Designing an antibody Fv against BH3085

The target is the BH3085 protein from Bacillales: MEIRKINPENLAAPIANYHHVAVIPRDAELVVLSGQIGNDKNGDLPTDIESQFVNALENIRAILHSEGVDLKNLFKINLWLTEDLDKAFFSERWNEFHGGYPPTTTKAFVSALARPEIKIEIEAWAAK

The starting antibody Fv is: VH: QVQLVQSGAEVKKPGASVKVSCKASGYTISKYPTNWVRQAPGQGLEWMGDIGTYKGYTQYDKKFQGRVTMTRDTSISTAYMELSRLRSDDTAVYYCARMGYLDFGPTGMDVWGQGTTVTVSS VL: DIQMTQSPSFLSASVGDRVTITCRASQGIINSLAWYQQKPEKAPKRLIYAASNLDSGVPSRFSGSGSGTEFTLTISSLQPEDFATYYCQQTFINPLTFGQGTKLEIK

The two are predicted to dock like this:
């Protein structure tokens, strides 16, 4: 099973490390995650968005591992933020997370998430 | 004005260690990763590793893993690179450099130190 | 690891010439490529980031293009101060690898 991640030549190159298109084979088994917030293993939510971001990525990694999904087969990430992250911090953590296999990605700012203390929620789609 | 100033030249014997300092001015050193790059005489540029913006985590090229330690003291705005068990082929100019960023990725080293020559000879 | 291959390794040219240096990545890096200029006894200086964006203060005769695996640096009308060694670097994933360099000499 191979997901093709593509930047069509007739479009401007992405402004960052992501792909414009992911093409999933017809026979792939889809693995769709509920949005992950930044709670830790004890269920505690840090107050800062930086720790919430790191924890949300760790939660995604744990779920993919439990389903036997290779991180390279993560094909869509939606990031929902209530406040901005420092750009160098975000880029550094993001590049480490995708390990050279960046998914298609949407990053959006919203007025609120389910609770006011939640500052980031990350939606992920993968296949195996 | 953003600037990186490195410690002076060092002469070392094989088996010794060297610690190079890199003092930042004009920006908060912990807000950008500090990278270390070396250049052997007549050779190209070689990335060694970095110290990042989150909890001082480091990433090293596997060539240097186990011999290099990168640290930072934010109170004096200074980064350090220490290379142990030196060999003659570690003779090089060692640069520190600040990594630049856009939203989703690093853009390369936008500020460089002047370089520190380390000579390893018996 | 991503290998970066520059060509040519050496280039001899005259003031006023148009020169082109190419850089090839061993795998796709989208546009995560930087170009550096290094003069003798000096630290490198970044010229271009994200394949095609000029750094502040870099003359407009410098331009970069490419995406994916193939990239070019172009100097449209070579000036005396442009004789230097040029490096590409992928900034996509650690380890951040450099090309081997292109030495541009006066003819």
């Amino acid at each position: 099973m191979e997901i093709r991640k593509i930047n069509p030549e007739n479009l401007a190159a992405p402004i960052a490390n992501y792909h414009h298109v992911a093409v999933i084979p017809r026979d792939a088994e889809l693995v769709v995650l509920s949005g992950q917030i930044g709670n830790d293993k004890n269920g505690d939510l840090p107050t800062d968005i930086e720790s919430q971001f790191v924890n949300a990525l760790e939660n995604i990694r744990a779920i993919l591992h439990s389903e036997g999904v290779d991180l390279k087969n993560l094909f869509k990430i939606n990031l929902w933020l209530t406040e901005d992250l420092d750009k160098a911090f975000f880029s550094e953590r993001w590049n480490e997370f995708h390990g050279g296999y960046p998914p298609t990605t949407t990053k959006a700012f919203v007025s609120a998430l389910a609770r006011p203390e939640i500052k980031i929620e990350i939606e992920a789609w993968a296949a195996k | 004005q953003v600037q990186l100033v490195q410690s002076g030249a060092e002469v070392k014997k094989p088996g010794a260690s060297v610690k190079v300092s890199c003092k930042a001015s004009g920006y908060t050193i912990s807000k950008y990763p500090t990278n270390w790059v070396r250049q052997a005489p007549g050779q190209g540029l070689e990335w060694m590793g970095d110290i990042g913006t989150y909890k001082g985590y480091t990433q090293y090229d596997k060539k240097f893993q186990g011999r290099v330690t990168m640290t930072r003291d934010t109170s004096i705005s200074t980064a350090y690179m220490e290379l142990s068990r030196l060999r003659s082929d570690d003779t090089a100019v060692y640069y520190c450099a600040r990594m630049g960023y856009l939203d989703f990725g690093p853009t390369g080293m936008d500020v460089w130190g002047q370089g520190t020559t380390v000579t390893v000879s018996s | 690891d991503i290998q970066m291959t520059q060509s040519p390794s050496f280039l001899s040219a005259s003031v006023g010439d148009r020169v082109t240096i190419t850089c090839r990545a061993s795998q796709g890096i989208i546009n995560s490529l930087a170009w550096y200029q290094q003069k003798p006894e000096k630290a490198p200086k970044r010229l271009i980031y994200a394949a095609s964006n000029l750094d502040s203060g870099v003359p407009s005769r410098f331009s970069g293009s490419g995406s994916g695996t193939e990239f070019t640096l172009t100097i449209s009308s070579l000036q005396p101060e442009d004789f230097a060694t040029y490096y590409c670097q992928q900034t996509f994933i650690n380890p951040l690898t450099f090309g081997q360099g292109t030495k541009l000499e006066i003819k």

The site combines a helical face of the target, around K87 to E96, with target loops around A13 to H19 and G99 to P102. The heavy chain mainly covers the helix and the light chain the loops. Numbering is sequential along each chain. Every structure and binding outcome here comes from computation, not experiment.

Step 1. In CDR-H3, heavy-chain D103 makes a backbone hydrogen bond to target S91. What does D to L at position 103 do?

Prediction: Binding is greatly reduced, with no reliable pose. Leucine could make the same backbone bond, so that contact does not explain the loss.

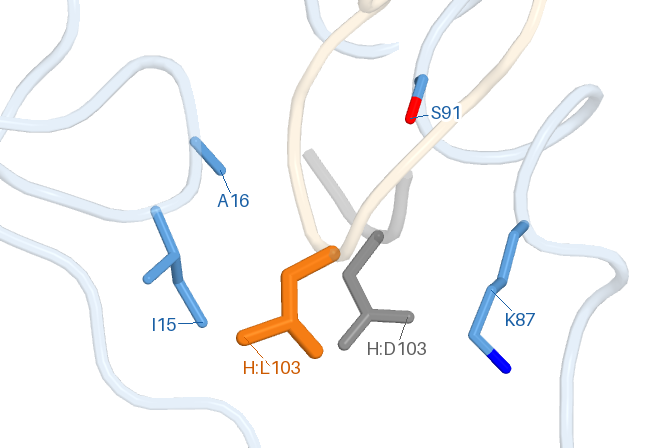
Heavy-chain D to L at position 103, with the old side chain gray, the new one orange, and target I15, A16, K87 and S91 blue. Dashes in these pictures mark polar contacts in a single prediction; only those that persist from model to model count as bonds in the text.

Step 2. Heavy-chain T53 hydrogen-bonds to target E92, heavy-chain F104 lies against target A16, F90, W94, T105 and K107, and light-chain F92 rests on target N17, G100 and P102. What follows from heavy-chain T to R at position 53 and F to D at position 104, plus light-chain F to M at position 92?

Prediction: The modelled affinity is far lower, and the new contacts are uncertain. Putting a charge among the target's aromatic rings may be costly, though no edit is isolated.

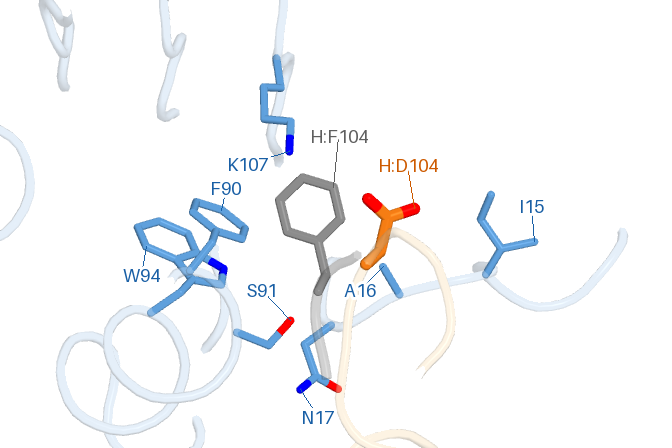
Heavy-chain F to D at position 104, near target A16, F90, W94 and K107.

Step 3. Heavy-chain Y54 contacts target V54, F89 and R93, heavy-chain Y101 covers target A88, S91 and E92, and light-chain I93 meets target G99 and G100. How do heavy-chain Y to H at position 54 and Y to Q at position 101 fare with light-chain I to K at position 93?

Prediction: The variant is expected to bind far worse and cannot be placed reliably. Smaller or more polar groups may cover these surfaces poorly.

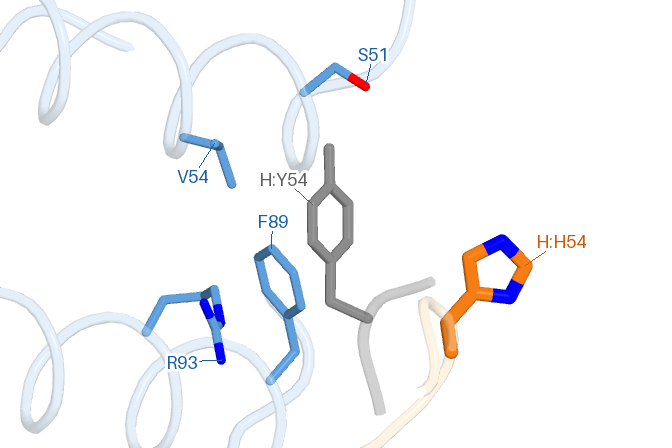
Heavy-chain Y to H at position 54, laid onto the earlier pose beside target V54, F89 and R93.

Step 4. Heavy-chain Y57 only grazes target R93. What if heavy-chain Y to R at position 57 joins heavy-chain D to S at position 103, by target S91, and light-chain F to Y at position 92, by target G100?

Prediction: Binding is reduced. Without a dependable pose, contacts cannot say which edit matters.

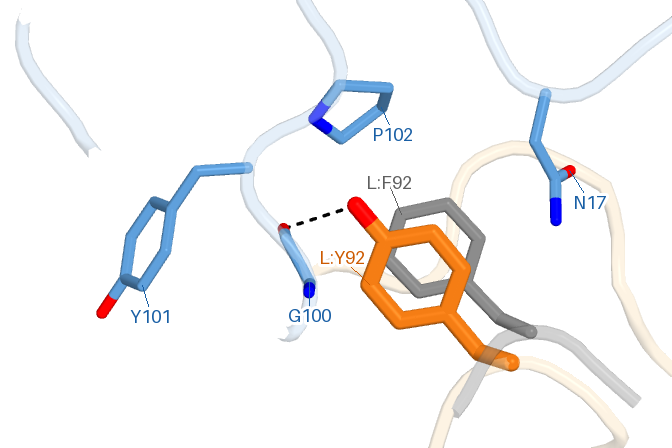
Light-chain F to Y at position 92, with target N17, G100 and P102.

Step 5. Heavy-chain P33 and G52 brush target E92, while light-chain N31 touches target A13 and hydrogen-bonds to the target P14 backbone. What about heavy-chain P to I at position 33 and G to R at position 52, with light-chain N to Y at position 31?

Prediction: Computed affinity is much lower, and no clear arrangement emerges. Each edit adds bulk, so crowding is plausible.

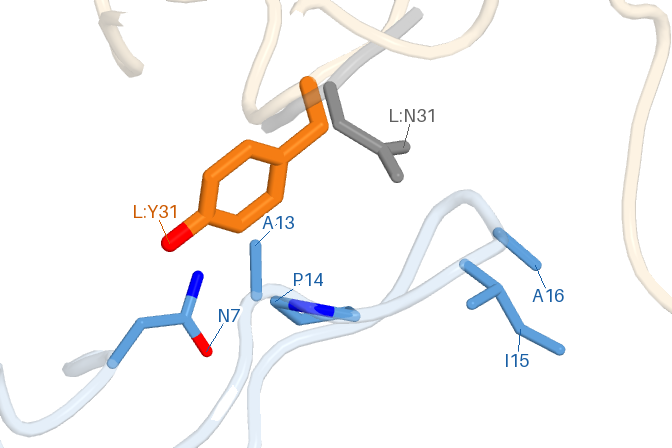
Light-chain N to Y at position 31, beside target N7, A13 and P14.

Step 6. Suppose heavy-chain G to R at position 52 and light-chain N to Y at position 31 come instead with heavy-chain T to A at position 53, where the hydroxyl bonds to target E92. What happens?

Prediction: Binding is again greatly reduced, with placement uncertain. The repeated edits are suspects, but neither is tested alone.

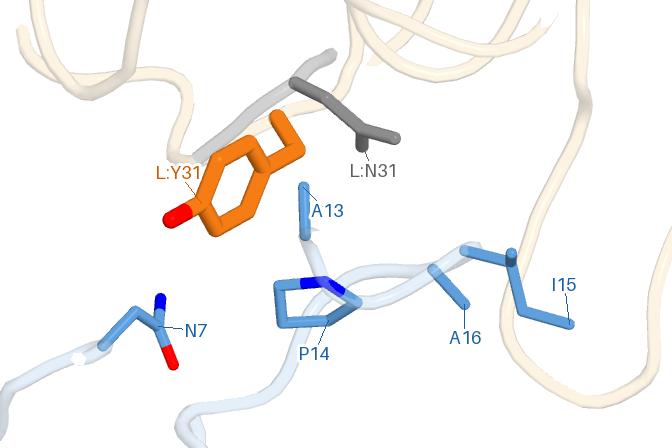
Light-chain N to Y at position 31, along target A13 to A16.

Step 7. Heavy-chain P106 lightly touches target N17, S91 and N95. How does heavy-chain P to Q at position 106 combine with heavy-chain D to F at position 103, by target S91, and light-chain I to K at position 93, by the target glycines?

Prediction: This design is predicted to bind much worse and lacks a trustworthy pose. The heavy-chain edits may reshape CDR-H3.

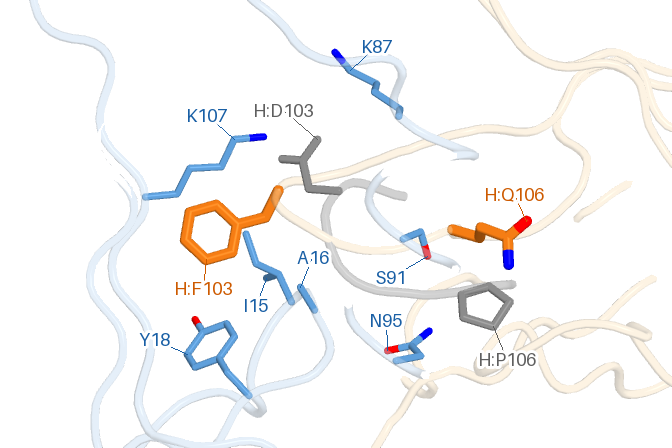
Heavy-chain D to F at position 103 and P to Q at position 106, with target K87, S91 and N95.

Step 8. Light-chain F92 and I93 share target G100. What comes of light-chain F to Y at position 92 and I to S at position 93, plus heavy-chain T to A at position 53, beside target E92?

Prediction: Expected affinity is lower, so the start remains the running best. Contacts are unresolved, but alanine and serine probably offer less packing surface.

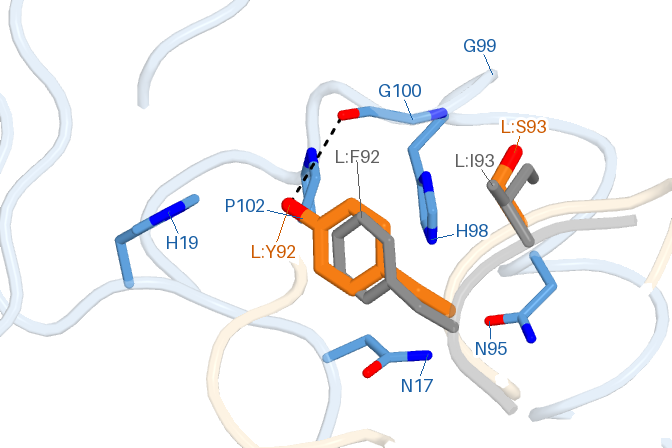
Light-chain F to Y at position 92 and I to S at position 93, near target N17, G99, G100 and P102.

Step 9. In CDR-H2, heavy-chain T53 bonds to target E92 through both backbone and side chain. What does T to V at position 53 do alone?

Prediction: Binding is improved, and this becomes the running best. Valine keeps the backbone bond and packs against target F89. Heavy-chain Y54 gains a backbone bond to target E92, while heavy-chain D50 no longer sits close to that like charge. Light-chain N31 loses its packing with target A13. Valine resembles threonine with a methyl replacing the hydroxyl, which likely suits the neighbouring ring.

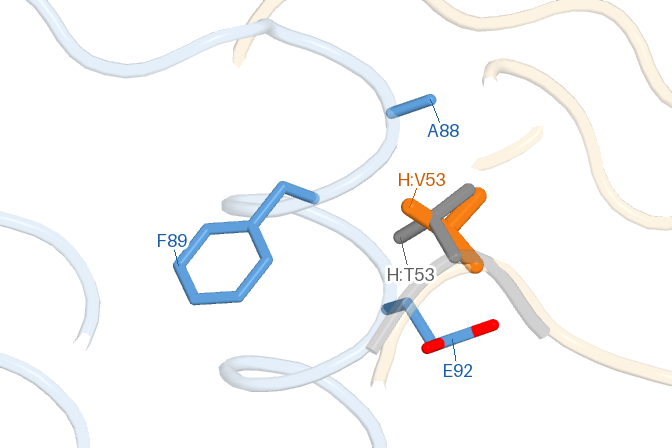
Heavy-chain T to V at position 53, with target A88, F89 and E92.

Step 10. Heavy-chain P33 skims target E92, heavy-chain Y57 now has no stable partner, and light-chain I30 contacts target P14, N17, Y18 and H19. What about heavy-chain P to A at position 33 and Y to R at position 57, with light-chain I to M at position 30?

Prediction: Modelled affinity is higher, and all three edits enter the running best. Heavy-chain R57 forms a salt bridge with target E96, despite the positive target R93 nearby. Light-chain M30 trades target P14 for P102, heavy-chain A33 stays peripheral, and heavy-chain V53 adds target A88. The bridge may help, although the same arginine accompanies a loss in step 4, among different edits.

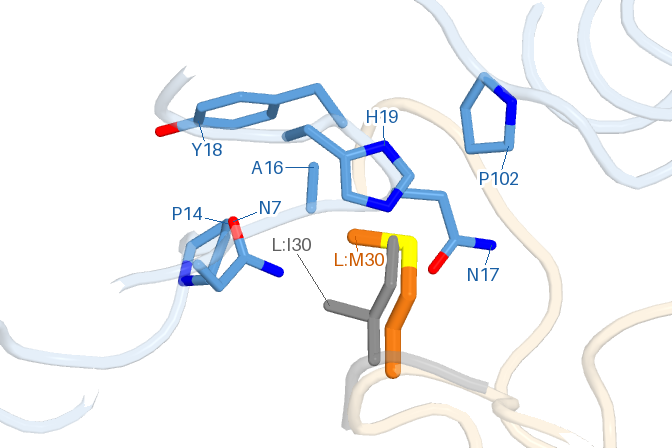
Light-chain I to M at position 30, among target P14, N17, Y18, H19 and P102.

Step 11. Heavy-chain K31 grazes target D86 and A88, heavy-chain F104 nestles against target F90 and W94, and light-chain M30 covers target N17 to H19. What follows from heavy-chain K to S at position 31 and F to N at position 104, plus light-chain M to G at position 30?

Prediction: Binding is sharply reduced, with no convincing pose. Removing two large nonpolar side chains is a likely cause.

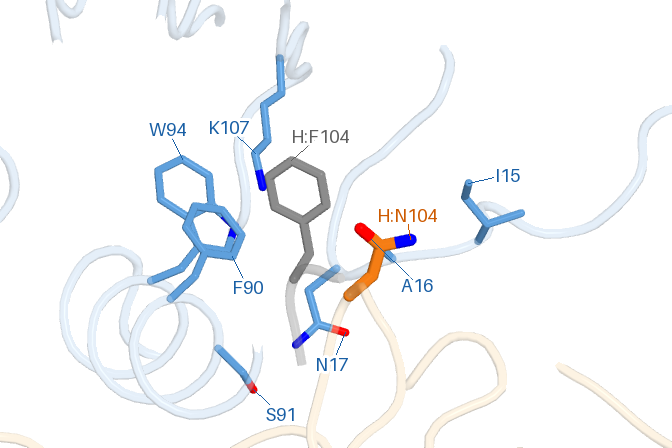
Heavy-chain F to N at position 104, near target A16, F90 and W94.

Step 12. Heavy-chain V53 rests on target A88 and F89. What does V to A at position 53 do?

Prediction: Computed affinity is far lower, and the pose is uncertain. Alanine could still make the backbone bond to target E92, which suggests that valine's methyl groups matter.

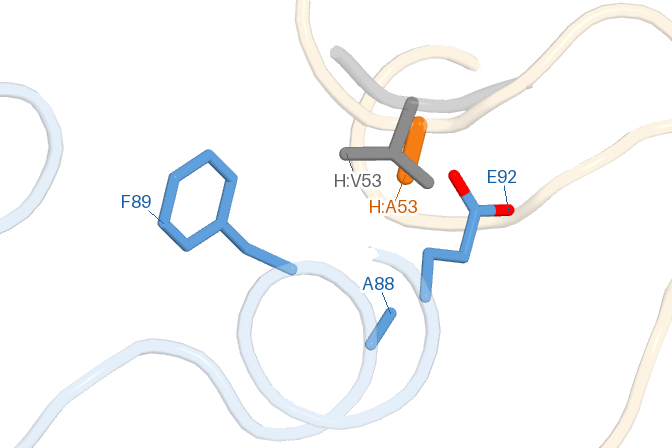
Heavy-chain V to A at position 53, beside target A88, F89 and E92.

Step 13. Heavy-chain L102 makes a backbone bond to target S91, light-chain M30 contacts target N17 to H19 and P102, and light-chain N31 bonds to target P14. How does heavy-chain L to W at position 102 fare with light-chain M to I at position 30 and N to S at position 31?

Prediction: The variant is expected to bind better and becomes the running best. Heavy-chain W102 and light-chain S31 lose those bonds and make only glancing contact, while light-chain I30 regains target P14. Heavy-chain D103 gains a salt bridge with target K87, and heavy-chain F104 leaves target F90 and T105 for I15. The benefit may therefore come indirectly, from a shift in CDR-H3.

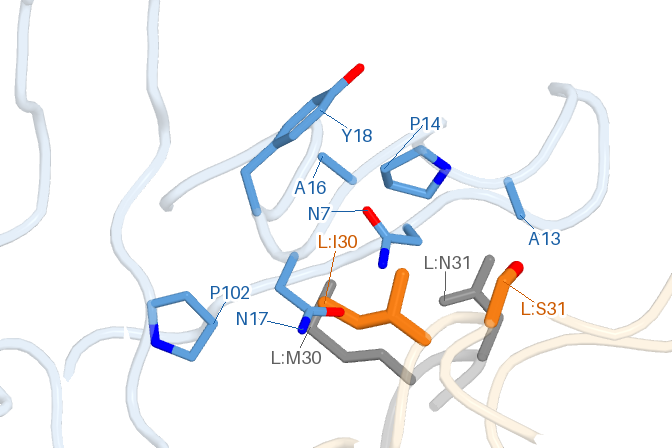
Light-chain M to I at position 30 and N to S at position 31, with target A13, P14, N17 and Y18.

Step 14. Heavy-chain D103 pairs with target K87, heavy-chain F104 touches target I15 and A16, and light-chain F92 spans target N17, G100 and P102. What about heavy-chain D to W at position 103 and F to Y at position 104, with light-chain F to L at position 92?

Prediction: Binding is reduced. The tryptophan meets target I15 and the tyrosine target F90 and K107, but the salt bridge disappears and the leucine misses target P102. The new packing and backbone bonds apparently do not compensate.

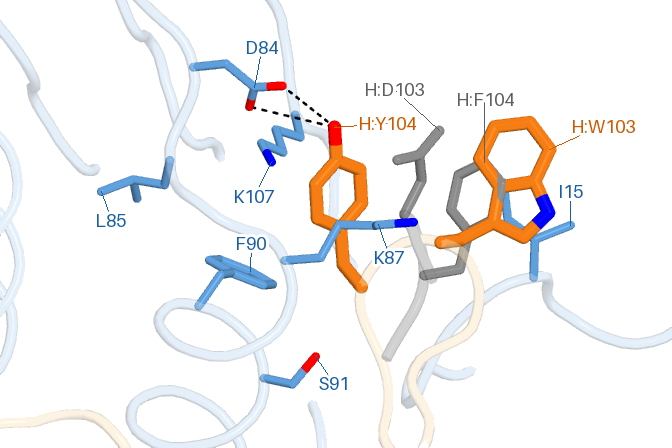
Heavy-chain F to Y at position 104 and D to W at position 103, with target I15, K87, F90 and K107.

Step 15. Heavy-chain R57 and D103 pair with target E96 and K87. What results from heavy-chain R to L at position 57 and D to Y at position 103, plus light-chain F to I at position 92, over target N17 and P102?

Prediction: Modelled affinity is lower. The leucine finds no lasting contact, the tyrosine leans on target K107, and the isoleucine keeps target G100 but loses target N17 and P102. Losing both salt bridges probably contributes.

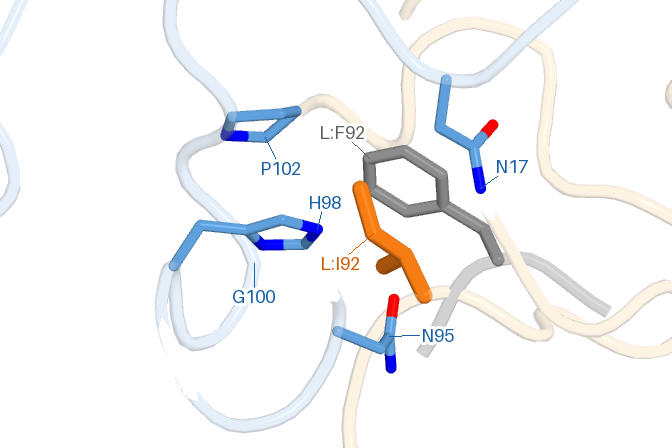
Light-chain F to I at position 92, near target N17, N95, G100 and P102.

Step 16. Heavy-chain W102 brushes target I15 and K87, heavy-chain P106 skims target S91 and N95, and light-chain F92 spans the target loops. What do heavy-chain W to D at position 102 and P to N at position 106 do with light-chain F to N at position 92?

Prediction: This variant is predicted to bind worse. Heavy-chain N106 hydrogen-bonds to target S91 and light-chain N92 to target N17, but light-chain S32 loses its own bond to that residue. The added polar contacts seem not to replace the ring's packing.

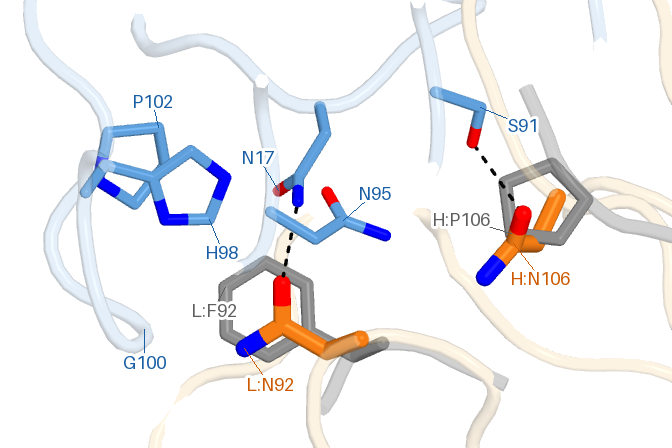
Light-chain F to N at position 92 and heavy-chain P to N at position 106, with target N17, S91 and N95.

The overall best is the design from step 13: VH: QVQLVQSGAEVKKPGASVKVSCKASGYTISKYATNWVRQAPGQGLEWMGDIGVYKGRTQYDKKFQGRVTMTRDTSISTAYMELSRLRSDDTAVYYCARMGYWDFGPTGMDVWGQGTTVTVSS VL: DIQMTQSPSFLSASVGDRVTITCRASQGIISSLAWYQQKPEKAPKRLIYAASNLDSGVPSRFSGSGSGTEFTLTISSLQPEDFATYYCQQTFINPLTFGQGTKLEIK

It differs from the start by heavy-chain A33, V53, R57 and W102 and light-chain S31. Its predicted binding is greatly improved over the start, and its interface is modelled with moderate confidence.

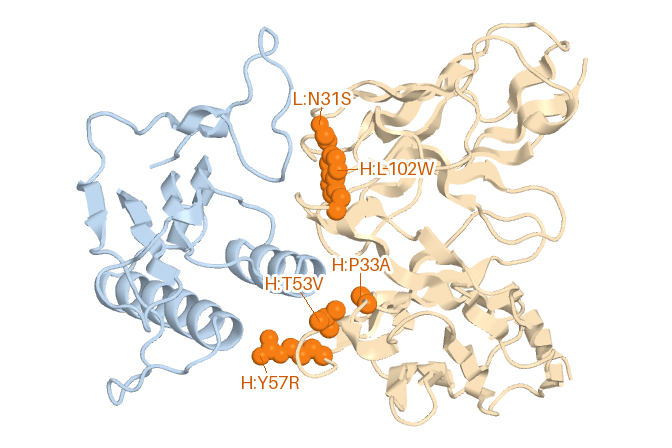
The whole final complex, with the target pale blue, the binder pale orange and the side chains that differ from the start as orange spheres.

Along the target helix, the predictions favor a branched nonpolar side chain at heavy-chain position 53, against target F89. This is the clearest lesson, since single edits put valine ahead of both threonine and alanine. Grouped edits also support aromatic heavy-chain Y54 and Y101 on the helix, heavy-chain F104 by target I15 and A16, and positive heavy-chain R57 opposite target E96. Negative heavy-chain D103 suits target K87, and every variant replacing it has lower predicted affinity.

On the target loops, the predictions favor nonpolar light-chain I30 and I93 and the ring of light-chain F92, with light-chain S32 bonded to target N17. They argue against swapping the packing residues for small or polar ones and, less certainly, against adding bulk at heavy-chain position 52 and light-chain position 31 together.